User: The target is a bacterial PH domain-containing protein: MAESNDNDNDNLERWVQTFNKGHGYAGVFNSDTKDDMRIVERSTIEEWRVSIEMEFGIVSDTPQPNPDDPPDFFVSIGGQQLNVELVQMVEQEYKQRAANDETPFSGQLFQDMQWSRERFVSKLNELIANKGKKYEKAGVRIDVLLIHTAEPWLTSTEAQAWLEVEEIMPHPSIRSASLLFDYEPGRGVDHWPVLTVCGELIQKS

The starting design is a nanobody: QVQLVESGGGLVQVGGSLRLSCVVSGSISSLYIMGWYRQAPGKRREMVADITLFGRTYYAGSVKGRFTISRDNAKKTSYLQMNNVKPEDTGVYYCRLEYAKDYWGQGTQVTVSS

Predicted structure:
């Protein structure tokens, strides 16, 4: 009889190892300085570049950091320079508790950490709307909002299924949005999962 | 102050292997990108390999498939494994650390002999 919960055990083991090594919910991305954050973003956008090439066949030039942020980077694809902005999708309360070494949370049950389709859609809509308003006020158009998530219990497979049946609300100041996950074991590849949230990564002429 | 100390250079025969190490010392963030560059006599310094915070690697075309960069964050160390070396790999190898600015080691000589 096939083991019906092998994916659940793999996800739990990954989550446990991440938290035990201090790279949990906020570990790798919890930085105290602007310079630290630039290194995290610089490394994250490189993973995104590999992922869009492997998943979509889209090849890009080396990202150029923008000292006059926003956007965080300029990226050239097909001779077009794109404005790329990186953001994290996190629950602020859980991020703060992880930064204080309070993980796993005392008394937490799996249901407290589970994602639902409703929560996922709500969080993406909130993030895009809030960032879109910020860019609109700044007079900046963003070609790619690169949303990075390291949420435990949110897998790319679940997110993909939900995006196939849910519409994420766009914003005029953001042409497209990508959702990038951390490495997921068991997919047979080493690049990070990437999904299109809304819009199109490349504008056809 | 931040210092990068390379080691492991020396003489190696064509087709042989050599492992370079770079240890980061001093007061700096634990979040940085590491790399290796090299400079042959009379040539400009060129990128050999880079490794990001998350371990993503990039290589110059001339070394891809022969060299491997890795890092051990707990030891603040970058490694360059050089396999199947060729005479054109001869030069001074510099460790690079990218953070608020570029930091460079003083270099370690690699000489490939036939």
């Amino acid at each position: 009889m096939a083991e019906s919960n092998d994916n659940d055990n793999d996800n739990l083991e990954r989550w446990v190892q991440t938290f035990n090594k201090g790279h949990g919910y906020a570990g790798v991305f919890n930085s105290d300085t602007k310079d630290d954050m630039r290194i995290v973003e610089r490394s994250t956008i490189e993973e995104w570049r590999v992922s869009i090439e492997m998943e979509f066949g889209i090849v890009s030039d080396t990202p150029q950091p923008n000292p006059d942020d926003p956007p965080d980077f300029f990226v050239s694809i097909g001779g077009q320079q794109l404005n790329v902005e990186l953001v994290q999708m996190v629950e602020q309360e859980y991020k703060q508790r992880a930064a204080n070494d309070e993980t796993p949370f005392s008394g937490q049950l799996f249901q407290d950490m589970q994602w639902s389709r409703e929560r996922f859609v709500s969080k993406l809509n909130e993030l895009i709307a809030n960032k879109g308003k910020k860019y609109e006020k700044a007079g900046v158009r963003i070609d790619v909002l690169l949303i990075h998530t390291a949420e435990p219990w949110l897998t790319s497979t679940e997110a993909q299924a939900w995006l196939e049946v849910e519409e994420i609300m766009p914003h005029p100041s953001i042409r497209s949005a990508s959702l990038l996950f951390d490495y997921e074991p068991g997919r047979g590849v080493d690049h990070w999962p990437v999904l299109t949230v809304c819009g199109e990564l490349i504008q056809k002429s | 102050q931040v210092q990068l100390v390379e080691s492991g250079g020396g003489l190696v025969q064509v087709g042989g292997s050599l492992r370079l190490s770079c240890v980061v010392s001093g007061s700096i963030s634990s979040l940085y990108i590491m790399g290796w560059y090299r400079q042959a006599p009379g040539k400009r310094r060129e990128m050999v390999a880079d490794i990001t915070l998350f371990g993503r690697t990039y290589y110059a075309g001339s070394v891809k498939g022969r060299f491997t960069i890795s890092r051990d964050n707990a030891k603040k160390t970058s490694y360059l494994q050089m396999n199947n070396v060729k005479p054109e790999d001869t030069g001074v190898y510099y460790c690079r650390l990218e953070y608020a600015k570029d930091y460079w080691g003083q270099g370690t000589q690699v000489t490939v002999s036939s």

How does it sit?

Reply: Its three CDR loops cover a mostly helical, acidic patch. CDR1 and CDR3 gather around the target's Asp35, Asp36, Ile39 and Arg42, while CDR2 follows the surface from Ile39 to Val50 and reaches Trp192. Numbering is sequential along each chain, not by an antibody scheme. All structures and binding effects here are computed, and none is measured.

User: The first trial edits the binder's Ile33 to Lys and Thr52 to Leu. Ile33 rests on the target's Ile39 and Arg42, and Thr52 on Ser43 and Glu46. What happens?

Reply: The pair is strongly disfavored by the calculation. Lys33 finds no steady partner, Leu52 keeps only Glu46, and the binder's Leu53 loses its backbone hydrogen bond to Ser43. A positive charge near Arg42 may be unwelcome, though either edit could be responsible.

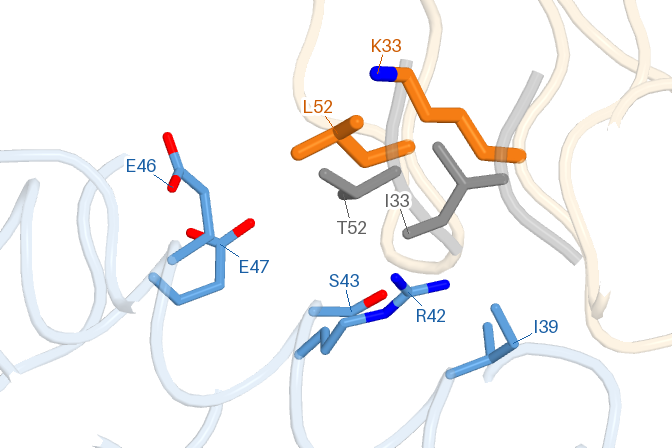
Ile33 to Lys and Thr52 to Leu, with old side chains gray, new ones orange, and target residues including Ile39, Arg42 and Glu46 blue. Only one of the repeated predictions is pictured each time, with dashes for its possible hydrogen bonds; only those that persist from model to model count as bonds in the text.

User: What about Leu53 to Ile? This CDR2 leucine touches the target's Ile39 and Val40, and its backbone bonds to Ser43.

Reply: That gives a better predicted binder, which becomes the parent for further edits. Ile53 keeps the bond and lies against Val40 and Ser43. Branching nearer the backbone may fit this spot more snugly.

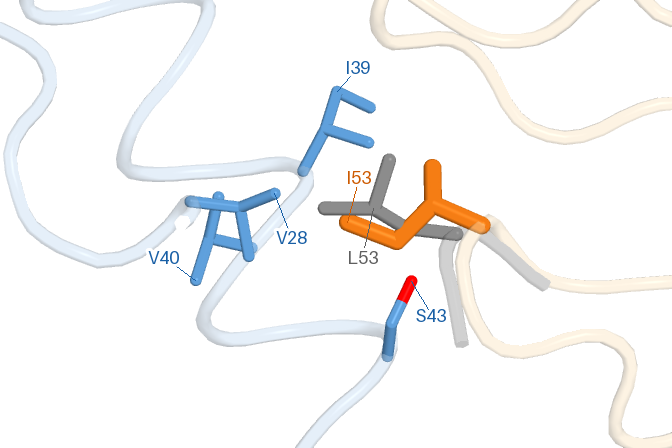
Leu53 to Ile beside the target's Ile39, Val40 and Ser43.

User: And Ile53 to Met, from that position against Val40 and Ser43?

Reply: It is expected to reduce affinity sharply. Met53 reaches the target's Ile39 as well, but the backbone bond to Ser43 disappears. A long, flexible chain probably holds the loop less well.

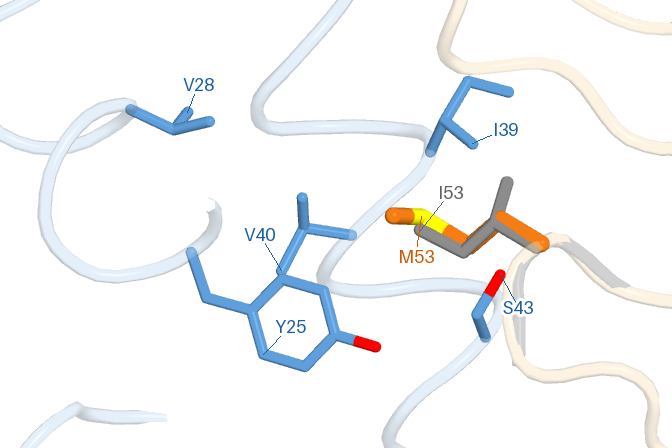
Ile53 to Met near the target's Ile39, Val40 and Ser43.

User: Next door, Phe54 meets the target's Ser43, Thr44 and Trp192. How does Phe54 to Tyr fare?

Reply: It is a far poorer predicted binder, with no reliable placement on the target. The added hydroxyl may lack room or a partner.

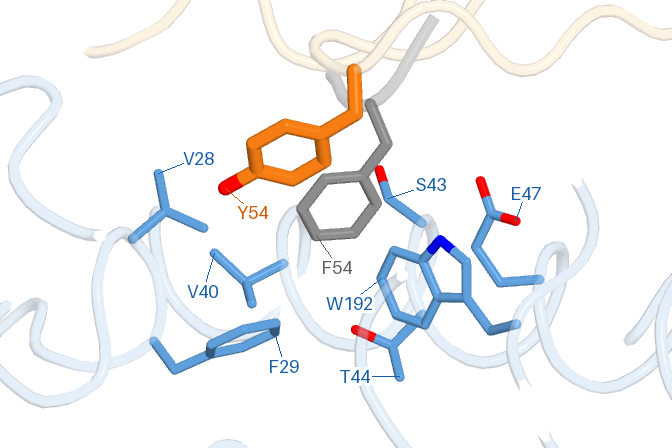
Phe54 to Tyr, overlaid on the parent's pose near the target's Ser43, Thr44 and Trp192.

User: Take Leu31 to Lys in CDR1 with Ala100 to Gly in CDR3. The old residues touch the target's Asp36 and Asp35, respectively.

Reply: The calculation favors this pair, and both edits carry forward. Lys31 stretches along the target's Val28, Asp36, Ile39 and Val40 and hydrogen-bonds to the backbone of Asn30, while Gly100 only grazes Asp35. Lysine's long stem and positive tip plausibly suit this partly hydrophobic, partly acidic spot, but neither edit is tested alone.

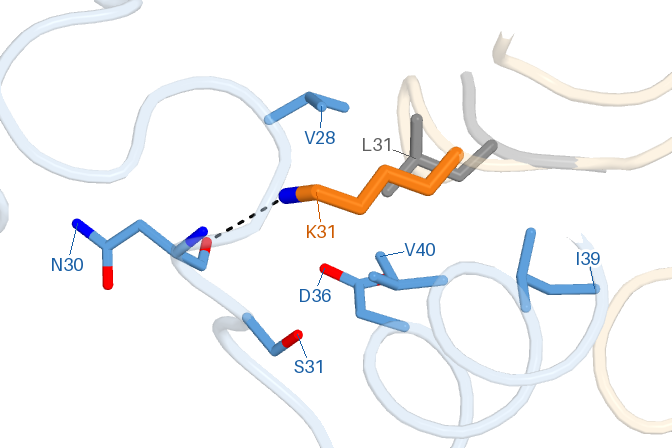
Leu31 to Lys among the target's Val28, Asn30, Asp36 and Val40.

User: Tyr99 in CDR3 hydrogen-bonds to the target's Thr33 and Asp36 and leans on Asp35. What does Tyr99 to Ile do?

Reply: It is expected to hurt badly. Ile99 merely brushes Asp35 and Ile39, probably because it has neither tyrosine's reach nor its hydroxyl.

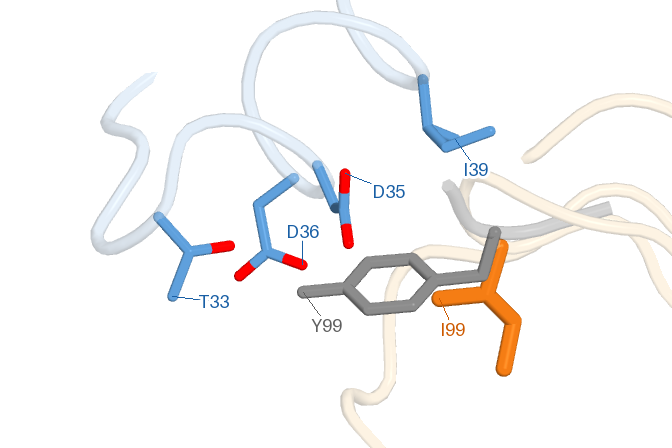
Tyr99 to Ile near the target's Thr33, Asp35 and Asp36.

User: How about Tyr32 to Leu with Gly100 to His? The old residues only skim the target's Ile39 and Asp35.

Reply: Predicted binding is much poorer. Leu32 stays marginal and His100 settles against Asp35, but the binder's Lys31, Ile53 and Phe54 each lose contact with part of the site. The loops may shift, through either edit.

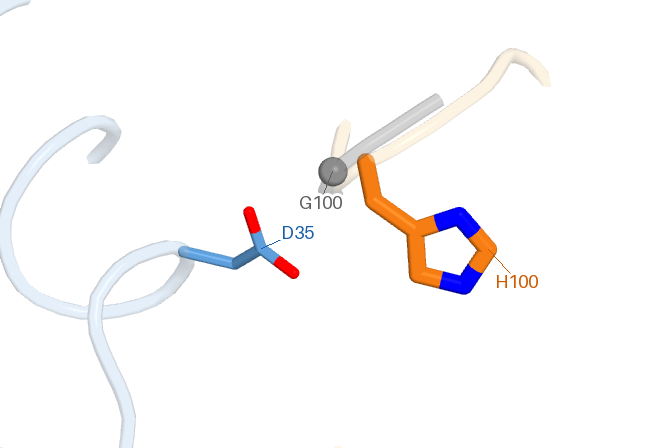
Gly100 to His beside the target's Asp35.

User: Suppose Ile33, lying against the target's Ile39 and Arg42, goes to Thr.

Reply: The calculation strongly disfavors it and settles on no dependable pose. Threonine is branched too, but smaller and polar, which suggests this position needs a hydrophobic side chain.

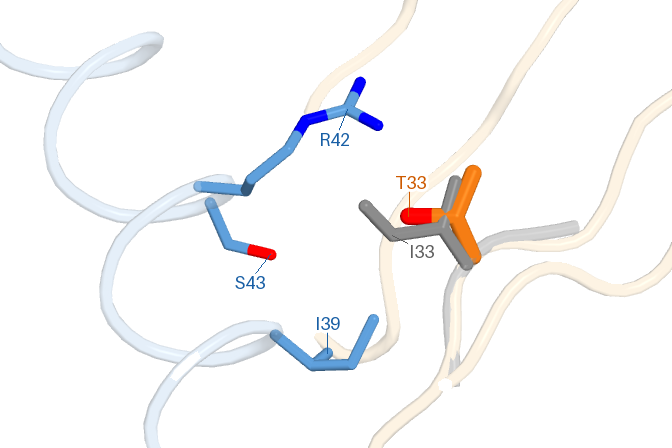
Ile33 to Thr, overlaid on the parent's pose by the target's Ile39 and Arg42.

User: In CDR2, Arg56 forms a salt bridge with the target's Glu47 and touches Val50, while Tyr58 hydrogen-bonds to Glu46. What of Arg56 to Gly with Tyr58 to Gln?

Reply: Together they are expected to reduce affinity. Gln58 bonds to the target's Glu46 and Thr62, but Gly56 hardly reaches Glu47. The missing arginine is a plausible cause, though it is not isolated here.

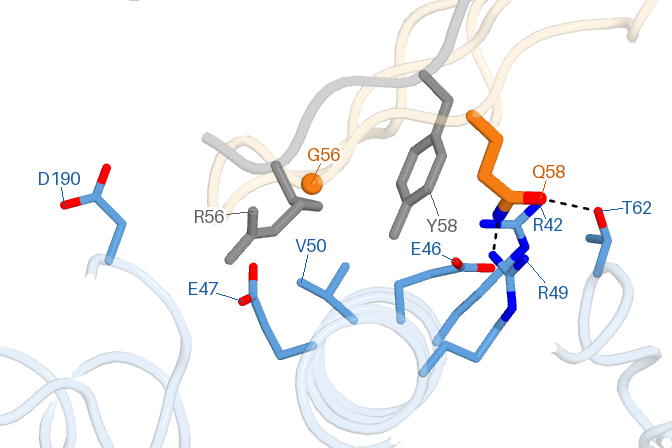
Arg56 to Gly and Tyr58 to Gln near the target's Glu46, Glu47 and Thr62.

User: And Arg56 to Val alone, at that same contact with Glu47 and Val50?

Reply: This is a much poorer predicted binder. Val56 touches the target's Glu46, Glu47 and Val50 but cannot form a salt bridge. Packing alone seems insufficient among these acids.

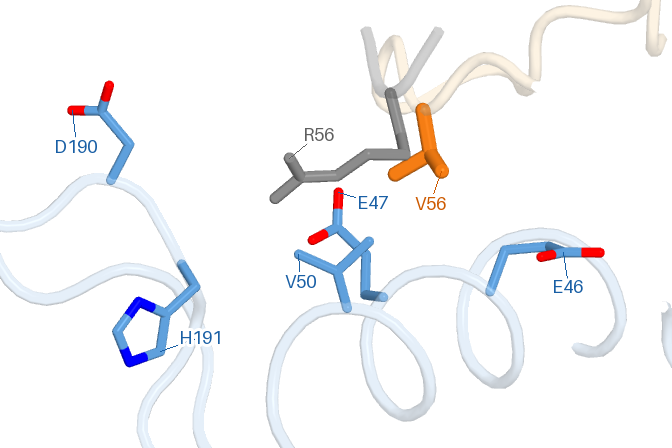
Arg56 to Val by the target's Glu46, Glu47 and Val50.

User: Consider Lys31 to Met with Gly100 to Phe. Lys31 runs along the target's Val28, Asp36, Ile39 and Val40 and bonds to Asn30; Gly100 grazes Asp35.

Reply: The pair is expected to hurt greatly, and the modelled pose becomes uncertain. Losing the charge or crowding Asp35 with a ring could each explain it.

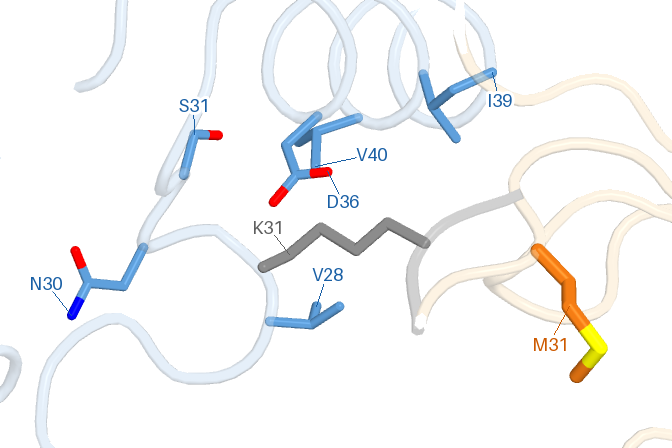
Lys31 to Met, overlaid on the parent's pose near the target's Val28, Asn30 and Asp36.

User: Phe54 now nestles among the target's Val28, Phe29, Ser43, Thr44, Glu47 and Trp192. What about Phe54 to Met?

Reply: It is heavily disfavored by the calculation, with no trustworthy pose. Taken with the tyrosine trial, this suggests the pocket wants a flat, wholly nonpolar ring.

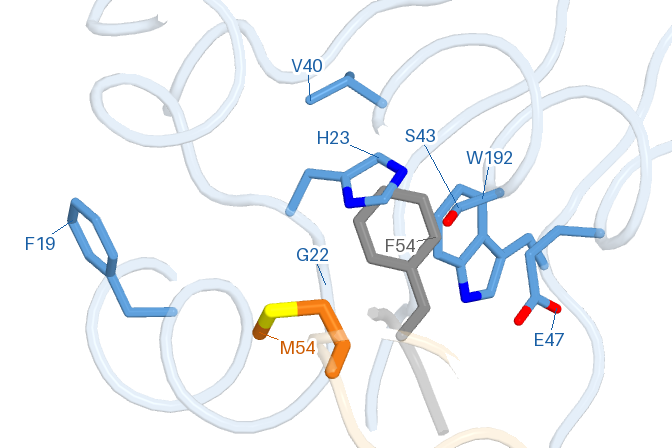
Phe54 to Met with the target's Val40, Ser43, Glu47 and Trp192.

User: What about Ser29 to Arg with Arg56 to Trp? Ser29 in CDR1 hydrogen-bonds to the target's Asp36, and Arg56 bridges to Glu47.

Reply: Predicted affinity falls steeply, and no convincing pose emerges. Both edits put bulk in place of a polar interaction, so either may be the cause.

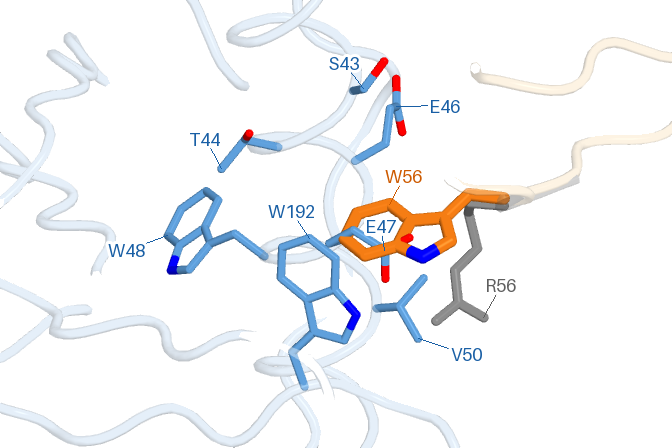
Arg56 to Trp, overlaid on the parent's pose near the target's Glu46, Glu47 and Val50.

User: And Tyr58 to His with Glu98 to Gly? Tyr58 bonds to the target's Glu46, and Glu98 in CDR3 pairs with Arg42.

Reply: The result is a far poorer predicted binder whose placement is unclear. Gly98 gives up a charge and may loosen CDR3, but histidine's share is unknown.

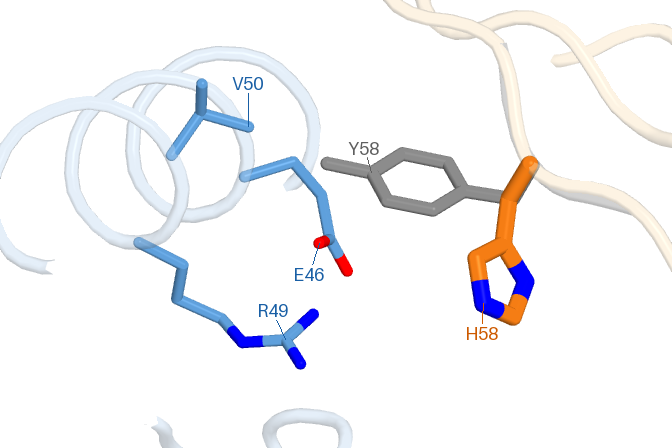
Tyr58 to His, overlaid on the parent's pose by the target's Glu46, Arg49 and Val50.

User: How does Tyr58 to Ile fare, at that same hydrogen bond to Glu46?

Reply: It is expected to enhance affinity, and this becomes the parent. Ile58 rests on Glu46 without the bond, so that bond appears dispensable. The binder's Asp50 gains a salt bridge to the target's Arg42, which may explain the benefit, although Lys31 lets go of Asn30.

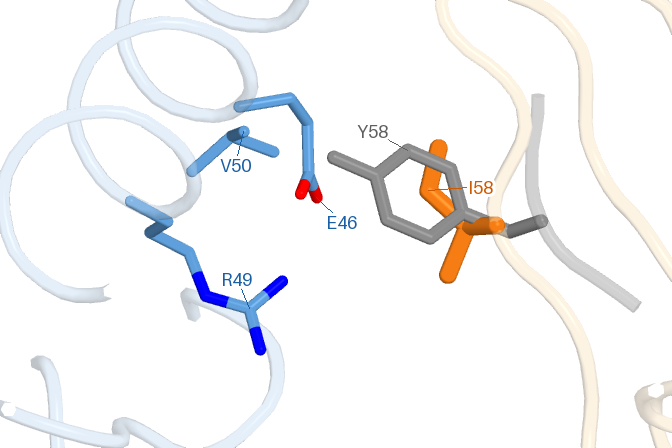
Tyr58 to Ile beside the target's Glu46, Arg49 and Val50.

User: Take Ser29 to Leu with Tyr99 to Leu. Both old residues hydrogen-bond to the target's Asp36, and Tyr99 also to Thr33.

Reply: The calculation disfavors them. Neither leucine keeps a lasting contact, and although the binder's Lys31 backbone now bonds to Asp36, this polar corner probably prefers the hydroxyls.

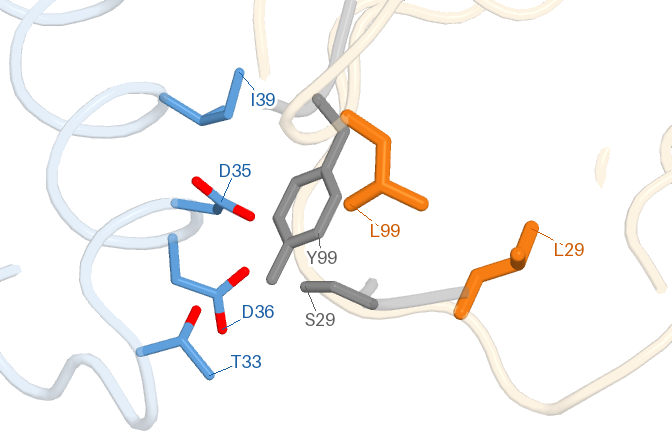
Ser29 to Leu and Tyr99 to Leu near the target's Thr33, Asp35 and Asp36.

User: What about Tyr32 to Ser with Arg56 to Lys? Tyr32 skims the target's Ile39, and Arg56 now bridges both Glu47 and Asp190.

Reply: A large drop in affinity is predicted. Ser32 still skims Ile39, and Lys56 keeps Glu47 but misses Asp190. Arginine's broader charged tip may matter, or Tyr32 may support its loop.

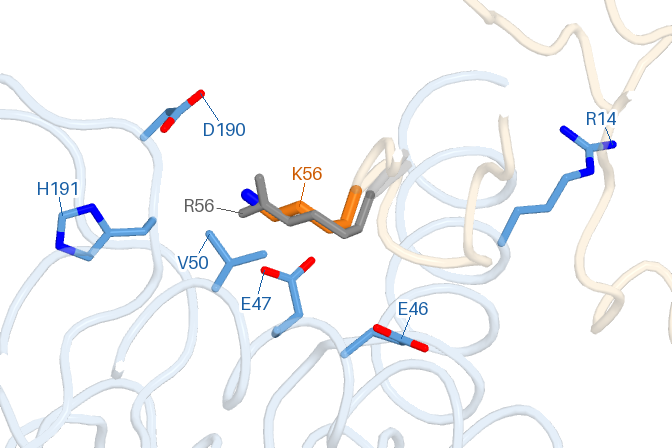
Arg56 to Lys among the target's Glu47, Val50 and Asp190.

User: And Ile53 to Thr with Arg56 to Val? Ile53 covers the target's Ile39, Val40 and Ser43, while Arg56 holds Glu47 and Asp190.

Reply: This is expected to hurt severely, and the pose is unresolved. Val56 alone was already strongly disfavored, so little can be inferred about threonine.

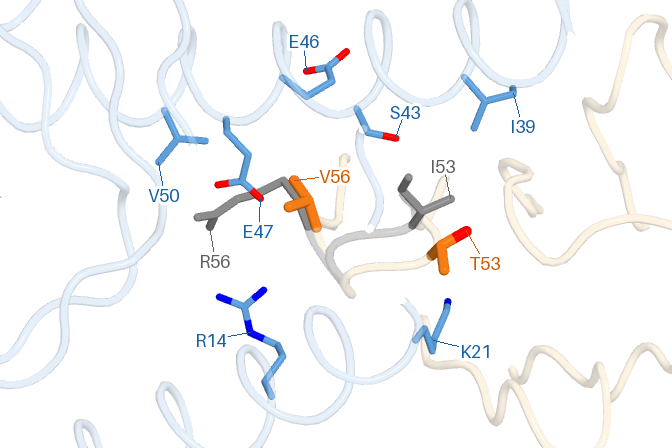
Ile53 to Thr and Arg56 to Val, overlaid on the parent's pose near the target's Ile39, Ser43 and Glu47.

User: Which design comes out best?

Reply: The one combining Leu31 to Lys, Leu53 to Ile, Tyr58 to Ile and Ala100 to Gly. It is a far better predicted binder than the start, and its interface is modelled with confidence.

Its sequence is: QVQLVESGGGLVQVGGSLRLSCVVSGSISSKYIMGWYRQAPGKRREMVADITIFGRTIYAGSVKGRFTISRDNAKKTSYLQMNNVKPEDTGVYYCRLEYGKDYWGQGTQVTVSS

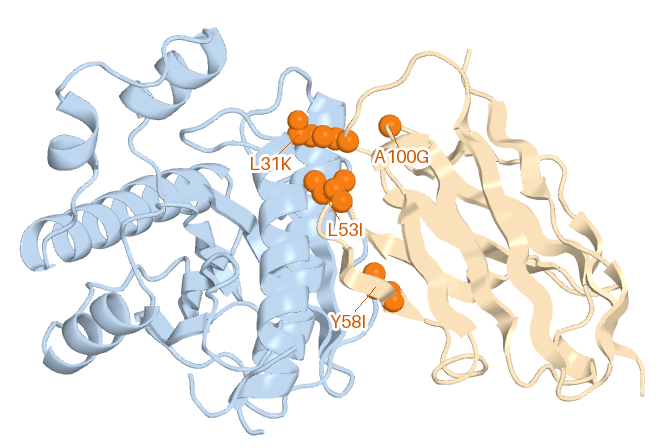
The final complex, with the target pale blue, the binder pale orange and side chains that differ from the start as orange spheres.

User: So what does this target want from a binder?

Reply: The predictions favor a hydrophobic center with polar and charged edges. In the center, the binder's Ile33 and Ile53 cover the target's Ile39, with Ile53 also on Val40 and its backbone bonded to Ser43. Phe54 sets a nonpolar ring against Trp192, and Ile58 lies on Glu46.

At one edge, the binder's Arg56 pairs with the target's Glu47 and Asp190. At the other, Ser29 and Tyr99 offer hydroxyls to Asp36, with Lys31 alongside, favored together with Gly100. The binder's Asp50 answers the target's Arg42.

The calculation argues against polar residues at binder position 33, methionine at 53, tyrosine or methionine at 54, aliphatic residues at 99, and giving up arginine at 56. Replacing Tyr32 or adding bulk at 100 also looks risky, though that evidence comes only from paired edits.